User: The target is a DUF2914 domain-containing protein from a Gemmatimonadota bacterium.

Target sequence: MSRALVPILVFATGLASPLGAQEKPVTVDIAVARSVVDRMPVDTASAFPADVGQVACWTAVTGAAGTTIQHVWIQGENEYPVSLNVGGSPWRTWSTKSIPPEWAGEWRVEVRDVAGTVLATARFTVGS

Starting minibinder: DELDLIDLSRLPESDQRFIRRNFRRAREAGASERELRRLVSILDKALRYADADEAQLVDYYINLFESKVAEAVEEARERAQ

This is the structural model for those sequences.
């Protein structure tokens, strides 16, 4: 008698939307910048001086309302995740990373969904 | 129009310009009176949080307003096709 132990609490909330609206894929516009001001990236670039101090990753997400995404800042094997709620579509959201000169080198930010799927990637360098 | 019923002056000027521009987008795309009133209700929440000095919630509801403008524009365009 195993009927009560099945976690049927997944009822409906994990299902695809059957309402006849065609599902659009999740899309992510991504920019790496010195800062975010007034909800927009400022001084976007793919290369920053060693003394930049901090870098921002700005994203505009479509098709992921009501979910969570991550900005995963990556250098080599080191990963630094930042969790971000997506409240609507489109949705602007961003994170920042302090990068001291001793962490100069090649970096990337991966935008991942809750399943770990990479939705977008931006690469940048911090120079010496 | 429907924005005349609320006072945006408590928000930073950049937010006021953003709101007016996007509300006009929705109206010009043919958003219904009901859709426009929904947009105003979201802005009213942002204003109540501005009165409470809850800056993160203000930002959240302005972001939500933009999302709902985009939905209203898309729906109006589909009705016109």
């Amino acid at each position: 008698m195993s009927r009560a132990l099945v976690p049927i609490l997944v009822f409906a909330t994990g299902l695809a939307s059957p309402l006849g609206a065609q599902e659009k894929p999740v899309t992510v516009d991504i920019a790496v910048a010195r800062s975010v001001v007034d909800r927009m990236p400022v001084d976007t670039a793919s290369a920053f001086p060693a003394d930049v101090g901090q870098v921002a990753c700005w994203t505009a997400v479509t098709g992921a309302a009501g979910t969570t995404i991550q900005h995963v800042w990556i250098q080599g094997e080191n990963e630094y995740p930042v969790s971000l709620n997506v409240g609507g579509s489109p949705w602007r959201t961003w994170s920042t990373k302090s990068i001291p000169p001793e962490w100069a080198g090649e970096w990337r930010v991966e935008v991942r969904d809750v399943a770990g799927t990479v939705l977008a990637t931006a690469r940048f360098t911090v120079g010496s | 129009d429907e924005l005349d019923l609320i006072d945006l002056s408590r928000l930073p000027e950049s937010d006021q310009r953003f709101i007016r521009r996007n509300f006009r987008r929705a109206r010009e795309a043919g958003a219904s009176e009901r859709e426009l009133r929904r947009l105003v209700s979201i802005l009213d929440k942002a204003l109540r949080y501005a009165d409470a000095d809850e800056a993160q919630l203000v930002d959240y509801y302005i972001n939500l307003f933009e999302s709902k403008v985009a939905e209203a524009v898309e729906e109006a365009r589909e009705r016109a096709q």

All structures and binding changes here are computed predictions, not experimental observations.

What does Y60K+L64A in the binder do to the strength of the complex?

Expert: Nothing notable is predicted. On helix 3, Y60 rests against target G87 and W91, while L64 only grazes them. Both replacements just brush W91. The binder shifts, and a new hydrogen bond from its S14 to target D38 may help offset the lost packing. The starting design remains the template, the best design so far.

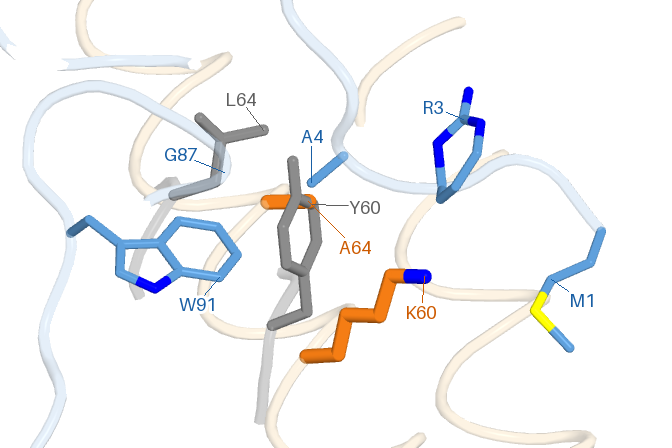
Y60K+L64A near target G87 and W91, with old side chains gray, new ones orange and target residues blue. Here and below, any dashes link polar atoms that lie close in one sampled model; the discussion ignores those that don't recur across predictions.

User: Is Y60E+S67D predicted to strengthen or weaken binding?

Expert: It is predicted to weaken it. In the template, Y60 lies against target G87 and W91, and S67, further along helix 3, contacts target G88 and hydrogen-bonds to the P90 backbone. This candidate cannot be placed reliably, but two acids plausibly suit that uncharged patch poorly.

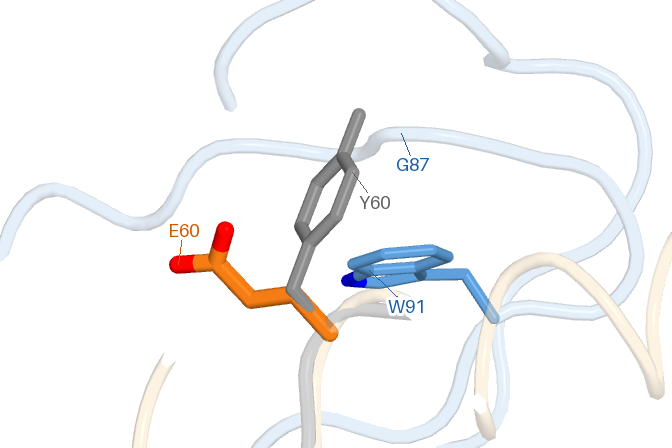
Y60E overlaid on the template's pose, beside target G87 and W91.

User: Is binding better after N63H+E71R, or not?

Expert: No, predicted binding is worse. Binder N63 hydrogen-bonds to target R39 and the R92 backbone and sits against W91, whereas E71, also on helix 3, has no lasting contact. The new pose is uncertain. Histidine may fail to reproduce the small amide's bonds, though its effect is not isolated.

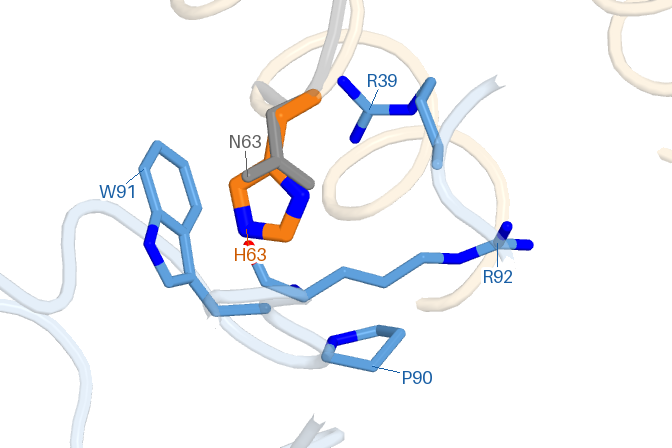
N63H overlaid on the template's pose, among target R39, W91 and R92.

User: Imagine a binder that differs from the template only by A55K+Y60S. How does its affinity compare?

Expert: Its predicted affinity is higher, and it becomes the template. Position 55 on helix 3 makes no stable target contact either way, and S60 gives up most of the tyrosine's packing. However, the binder shifts: its D59 gains a salt bridge and a backbone hydrogen bond with target R39, and L47 on helix 2 settles against the same arginine. These gains may outweigh the loss of binder S67's bond to the target P90 backbone.

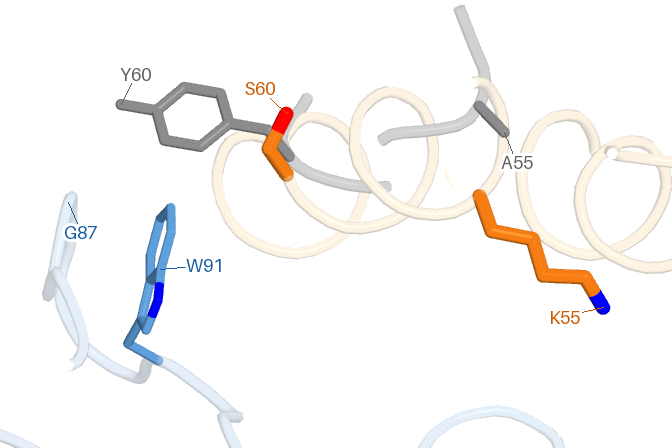
A55K+Y60S, shown with target G87 and W91.

User: Is D59E+K68M worth pursuing for binding?

Expert: No, it is expected to bind worse. Position 68 on helix 3 stays out of the interface, but E59 loses the aspartate's hold on target R39 and only skims W94. As the pose moves, binder D44 pairs with R39, while L47's packing and N63's hydrogen bond there disappear. The charge at 59 is unchanged, so glutamate's extra length may be the problem.

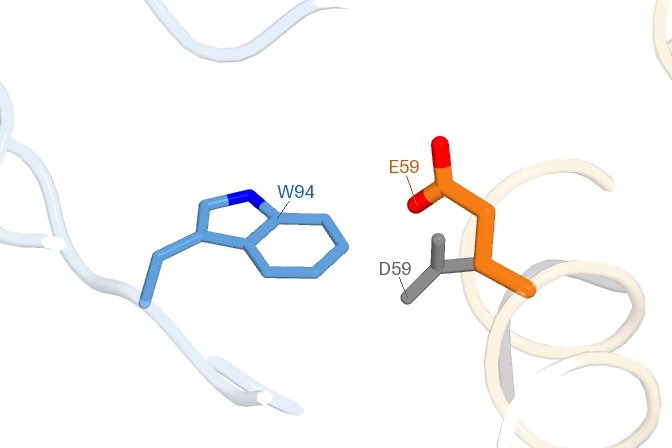
D59E near target W94, with the template overlaid on the new pose.

User: What does N63H+L64M do to the strength of the complex?

Expert: It greatly weakens the modelled complex, leaving no dependable pose. Binder L64 only grazes target W91, while N63 bonds to both R39 and the R92 backbone. A second setback with histidine suggests that the asparagine matters, although methionine may contribute.

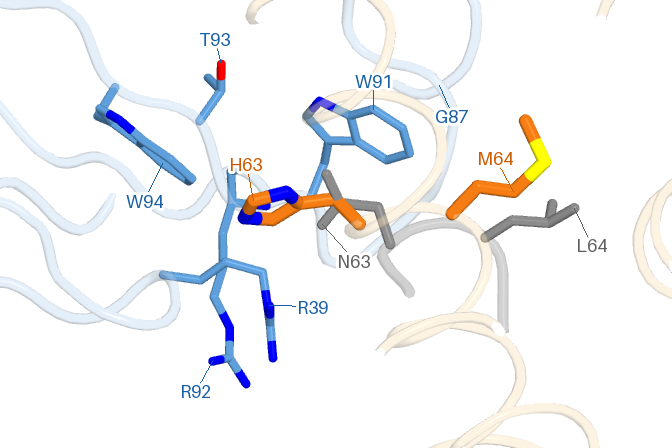
N63H+L64M among target R39, G87, W91 and R92.

User: Does V40I+L57V make binding better, or not?

Expert: Better, according to the prediction, and both substitutions join the template. Neither position 40 on helix 2 nor 57 on helix 3 touches the target consistently, before or after, so the contacts do not explain the gain.

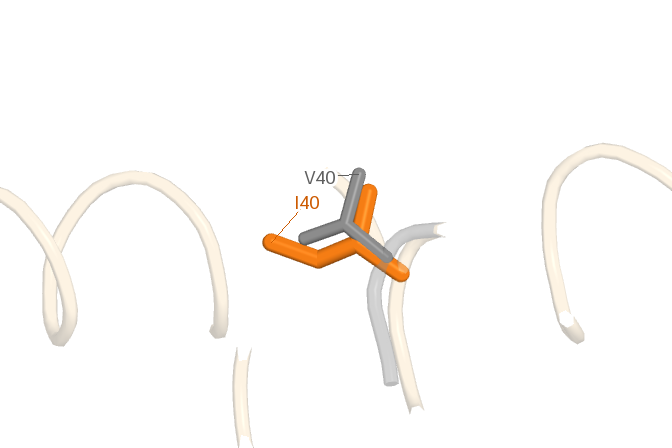
V40I, with no target residue near enough to draw.

User: Is E66A+S67G predicted to strengthen or weaken binding?

Expert: To weaken it sharply. In the template, E66 on helix 3 forms salt bridges with target R39 and R92, and S67 nestles against target G88 and S89. The candidate's placement is uncertain, but alanine cannot pair with arginines, and glycine may both remove packing and loosen the helix.

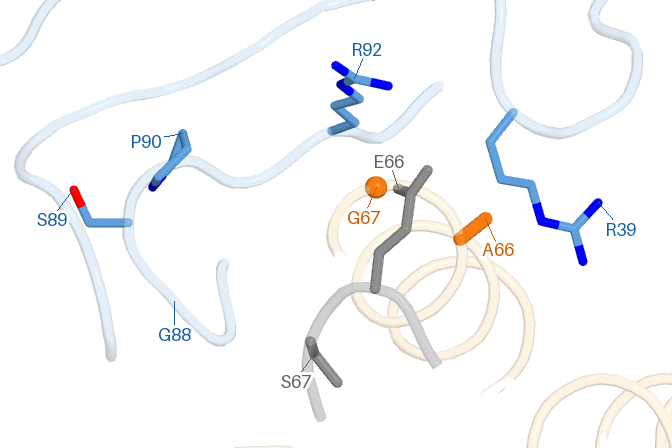
E66A+S67G beside target R39, G88, S89 and R92.

User: Suppose only D59E+A76E separates a candidate from the template. How does its affinity compare?

Expert: Its computed affinity is much lower. Position 76 on helix 3 has no regular partner either way, and E59 loses contact with target R39 and W94. Again binder D44 picks up R39 while L47's packing and N63's bond to it vanish, which supports the idea that aspartate's shorter reach matters.

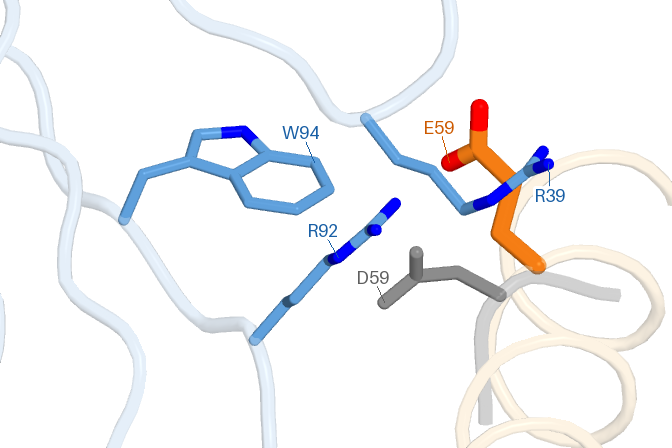
D59E with target R39, R92 and W94.

User: Is D59L+E74K a candidate to pursue for binding?

Expert: No, it is predicted to bind far worse, with no clear pose. Both substitutions remove helix 3 acids that form salt bridges, D59 with target R39 and E74 with target K24. Leucine offers no charge, and lysine may repel K24.

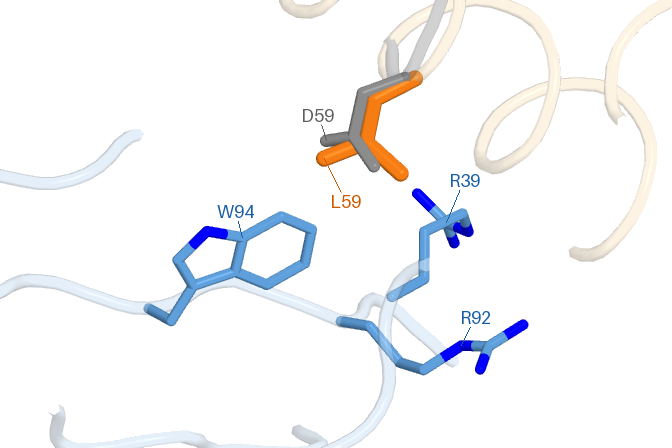
D59L overlaid on the template's pose, near target R39, R92 and W94.

User: How does I62M+E74Q affect the strength of the complex?

Expert: It weakens the predicted complex substantially. On helix 3, M62 leans on target R39 as isoleucine does, but neutral Q74 loses the salt bridge to target K24. The binder shifts, bringing its L47 against target D38. Either the lost charge pair or the more flexible methionine could be responsible.

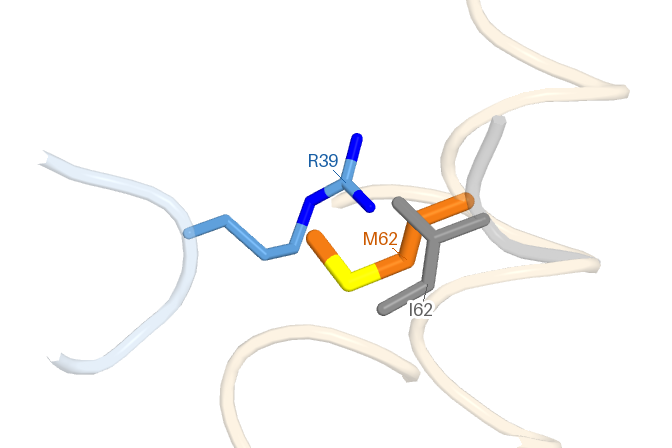
I62M beside target R39.

User: Is binding better after I62D+E66Y, or not?

Expert: No, it is computed to be much worse. The substitutions remove the hydrophobic side chain lying against target R39 and the acid bridging R39 and R92. No trustworthy pose emerges, but an acid at 62 apparently cannot make up for those losses.

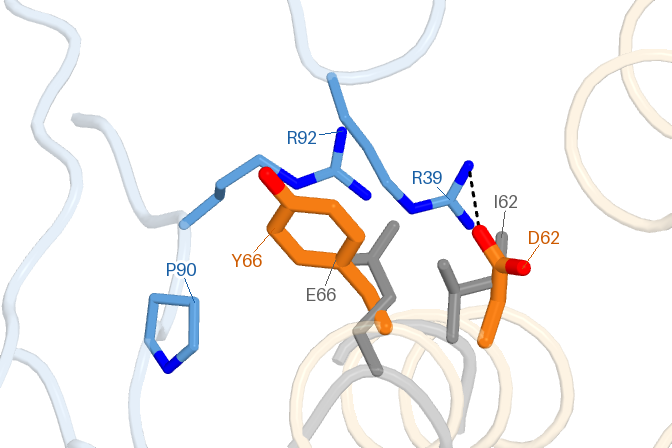
I62D+E66Y with target R39, P90 and R92.

User: Is D59I+E66Y expected to strengthen or weaken binding?

Expert: It is expected to weaken it severely. Binder D59 and E66 both pair with target R39, and neither replacement is charged. The new contacts are unresolved, but leaving that arginine without these partners is a likely cost.

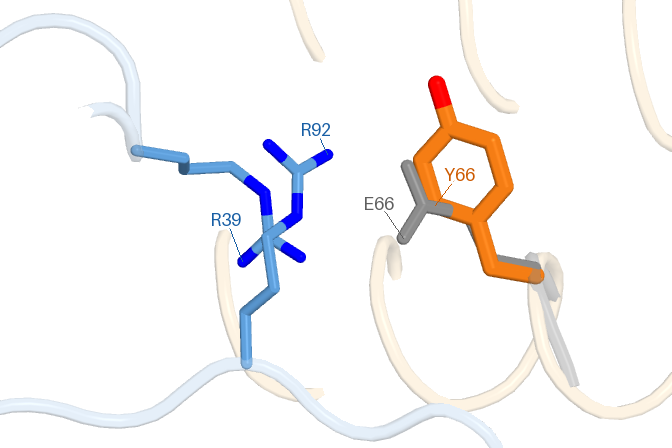
E66Y overlaid on the template's pose, beside target R39 and R92.

User: Picture the template with just L47A+L64F. How does its affinity compare?

Expert: Predicted affinity is far lower. A47 no longer reaches target R39, and F64, despite its ring, only brushes target G87 and W91. In the shifted pose, binder D44 pairs with R39, but D59 and N63 lose their hydrogen bonds to it. L47 may help hold the arginine in place for those bonds.

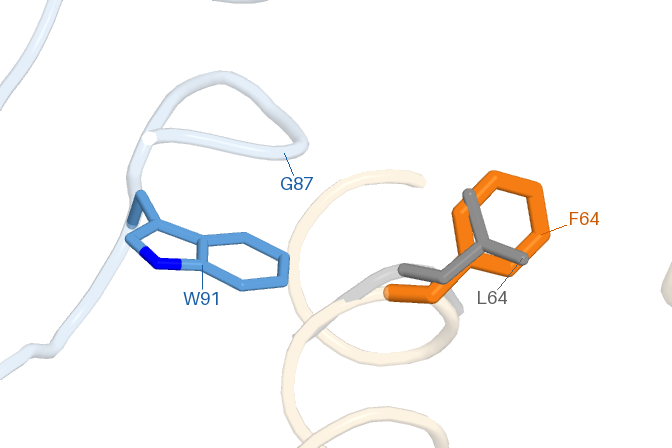
L64F near target G87 and W91.

User: Is S60Y+L64K worth pursuing for binding?

Expert: Yes, it is predicted to bind far better and becomes the template. Where S60 and L64 hardly reach target W91, the restored Y60 and new K64 both press against it. K64 also hydrogen-bonds to the target G87 backbone, and binder S67 gains bonds to the S89 and P90 backbone. Lysine plausibly fits because its hydrocarbon stem can lie along the ring while its amine reaches a carbonyl, though the two substitutions' effects are not separated.

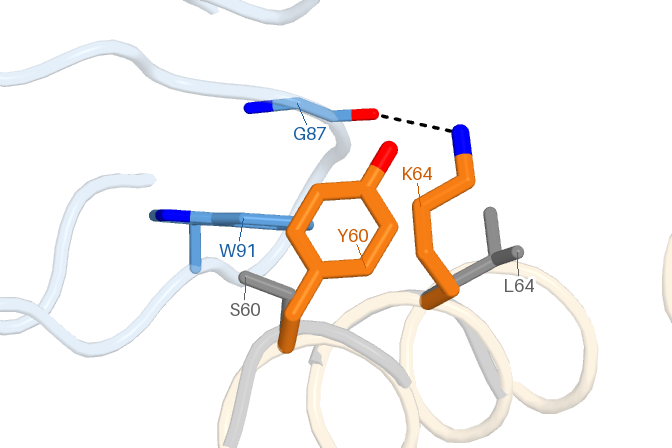
S60Y+L64K beside target G87 and W91.

User: What does F23Y+V57K do to the strength of the complex?

Expert: It weakens it in the prediction. Neither position 23 on helix 1 nor 57 on helix 3 has a persistent target contact in either version, so the interface offers no explanation.

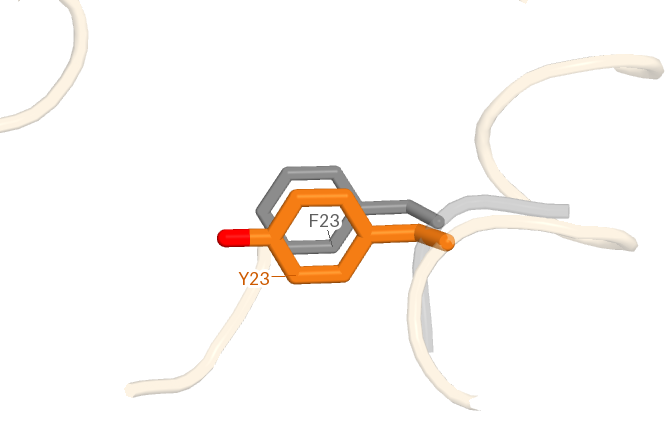
F23Y, with no target residue close enough to show.

User: Is F23L+S67D predicted to strengthen or weaken binding?

Expert: To weaken it greatly, with no reliable placement. Binder F23 is outside the interface, but S67 fits against target G88 and S89 and bonds to the S89 and P90 backbone. Aspartate is larger, charged and lacks serine's hydroxyl donor, so it may disrupt that fit. F23L could also disturb the fold.

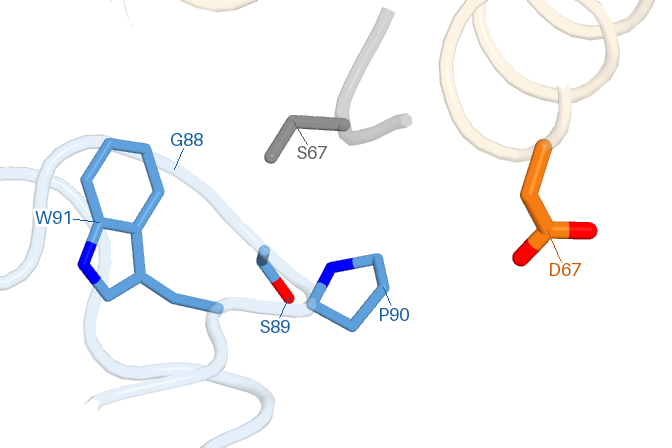
S67D overlaid on the template's pose, near target G88, S89 and P90.

User: Which design is best overall?

Expert: The one carrying V40I+A55K+L57V+L64K, with Y60 restored. Its predicted binding is far better than the starting design's, and its interface is modelled with confidence.

Final sequence: DELDLIDLSRLPESDQRFIRRNFRRAREAGASERELRRLISILDKALRYADADEKQVVDYYINKFESKVAEAVEEARERAQ

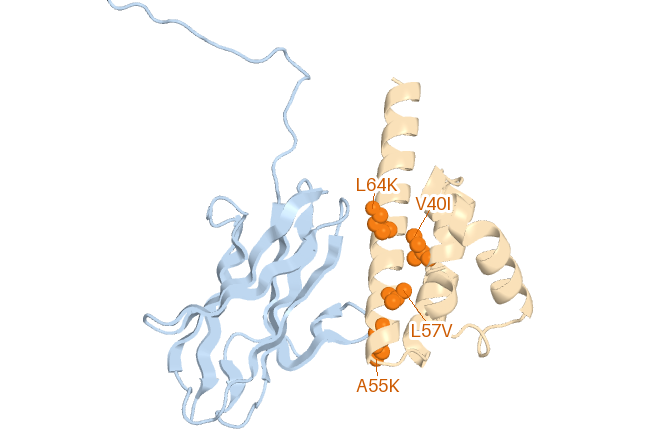
The final complex, with the target pale blue, the binder pale orange and side chains that differ from the start as orange spheres.

User: What does this target want from a binder?

Expert: The predictions favor a helix that engages both the target's arginines and the stretch from G87 to W91. Around target R39, they favor a short acid at binder position 59, an acid at 66 that also reaches target R92, and hydrophobic support from L47 and I62. Binder N63 links the two areas, bonding to R39 and the R92 backbone while resting on W91. At target W91 and the preceding loop, they favor tyrosine at 60 together with lysine at 64, plus a small hydroxyl at 67 for backbone hydrogen bonds.

They disfavor candidates that lengthen D59, remove the acids at 59, 66 or 74, shrink L47, replace I62, or put histidine at 63 or aspartate or glycine at 67. Because the substitutions come in pairs, each single-position preference is an inference.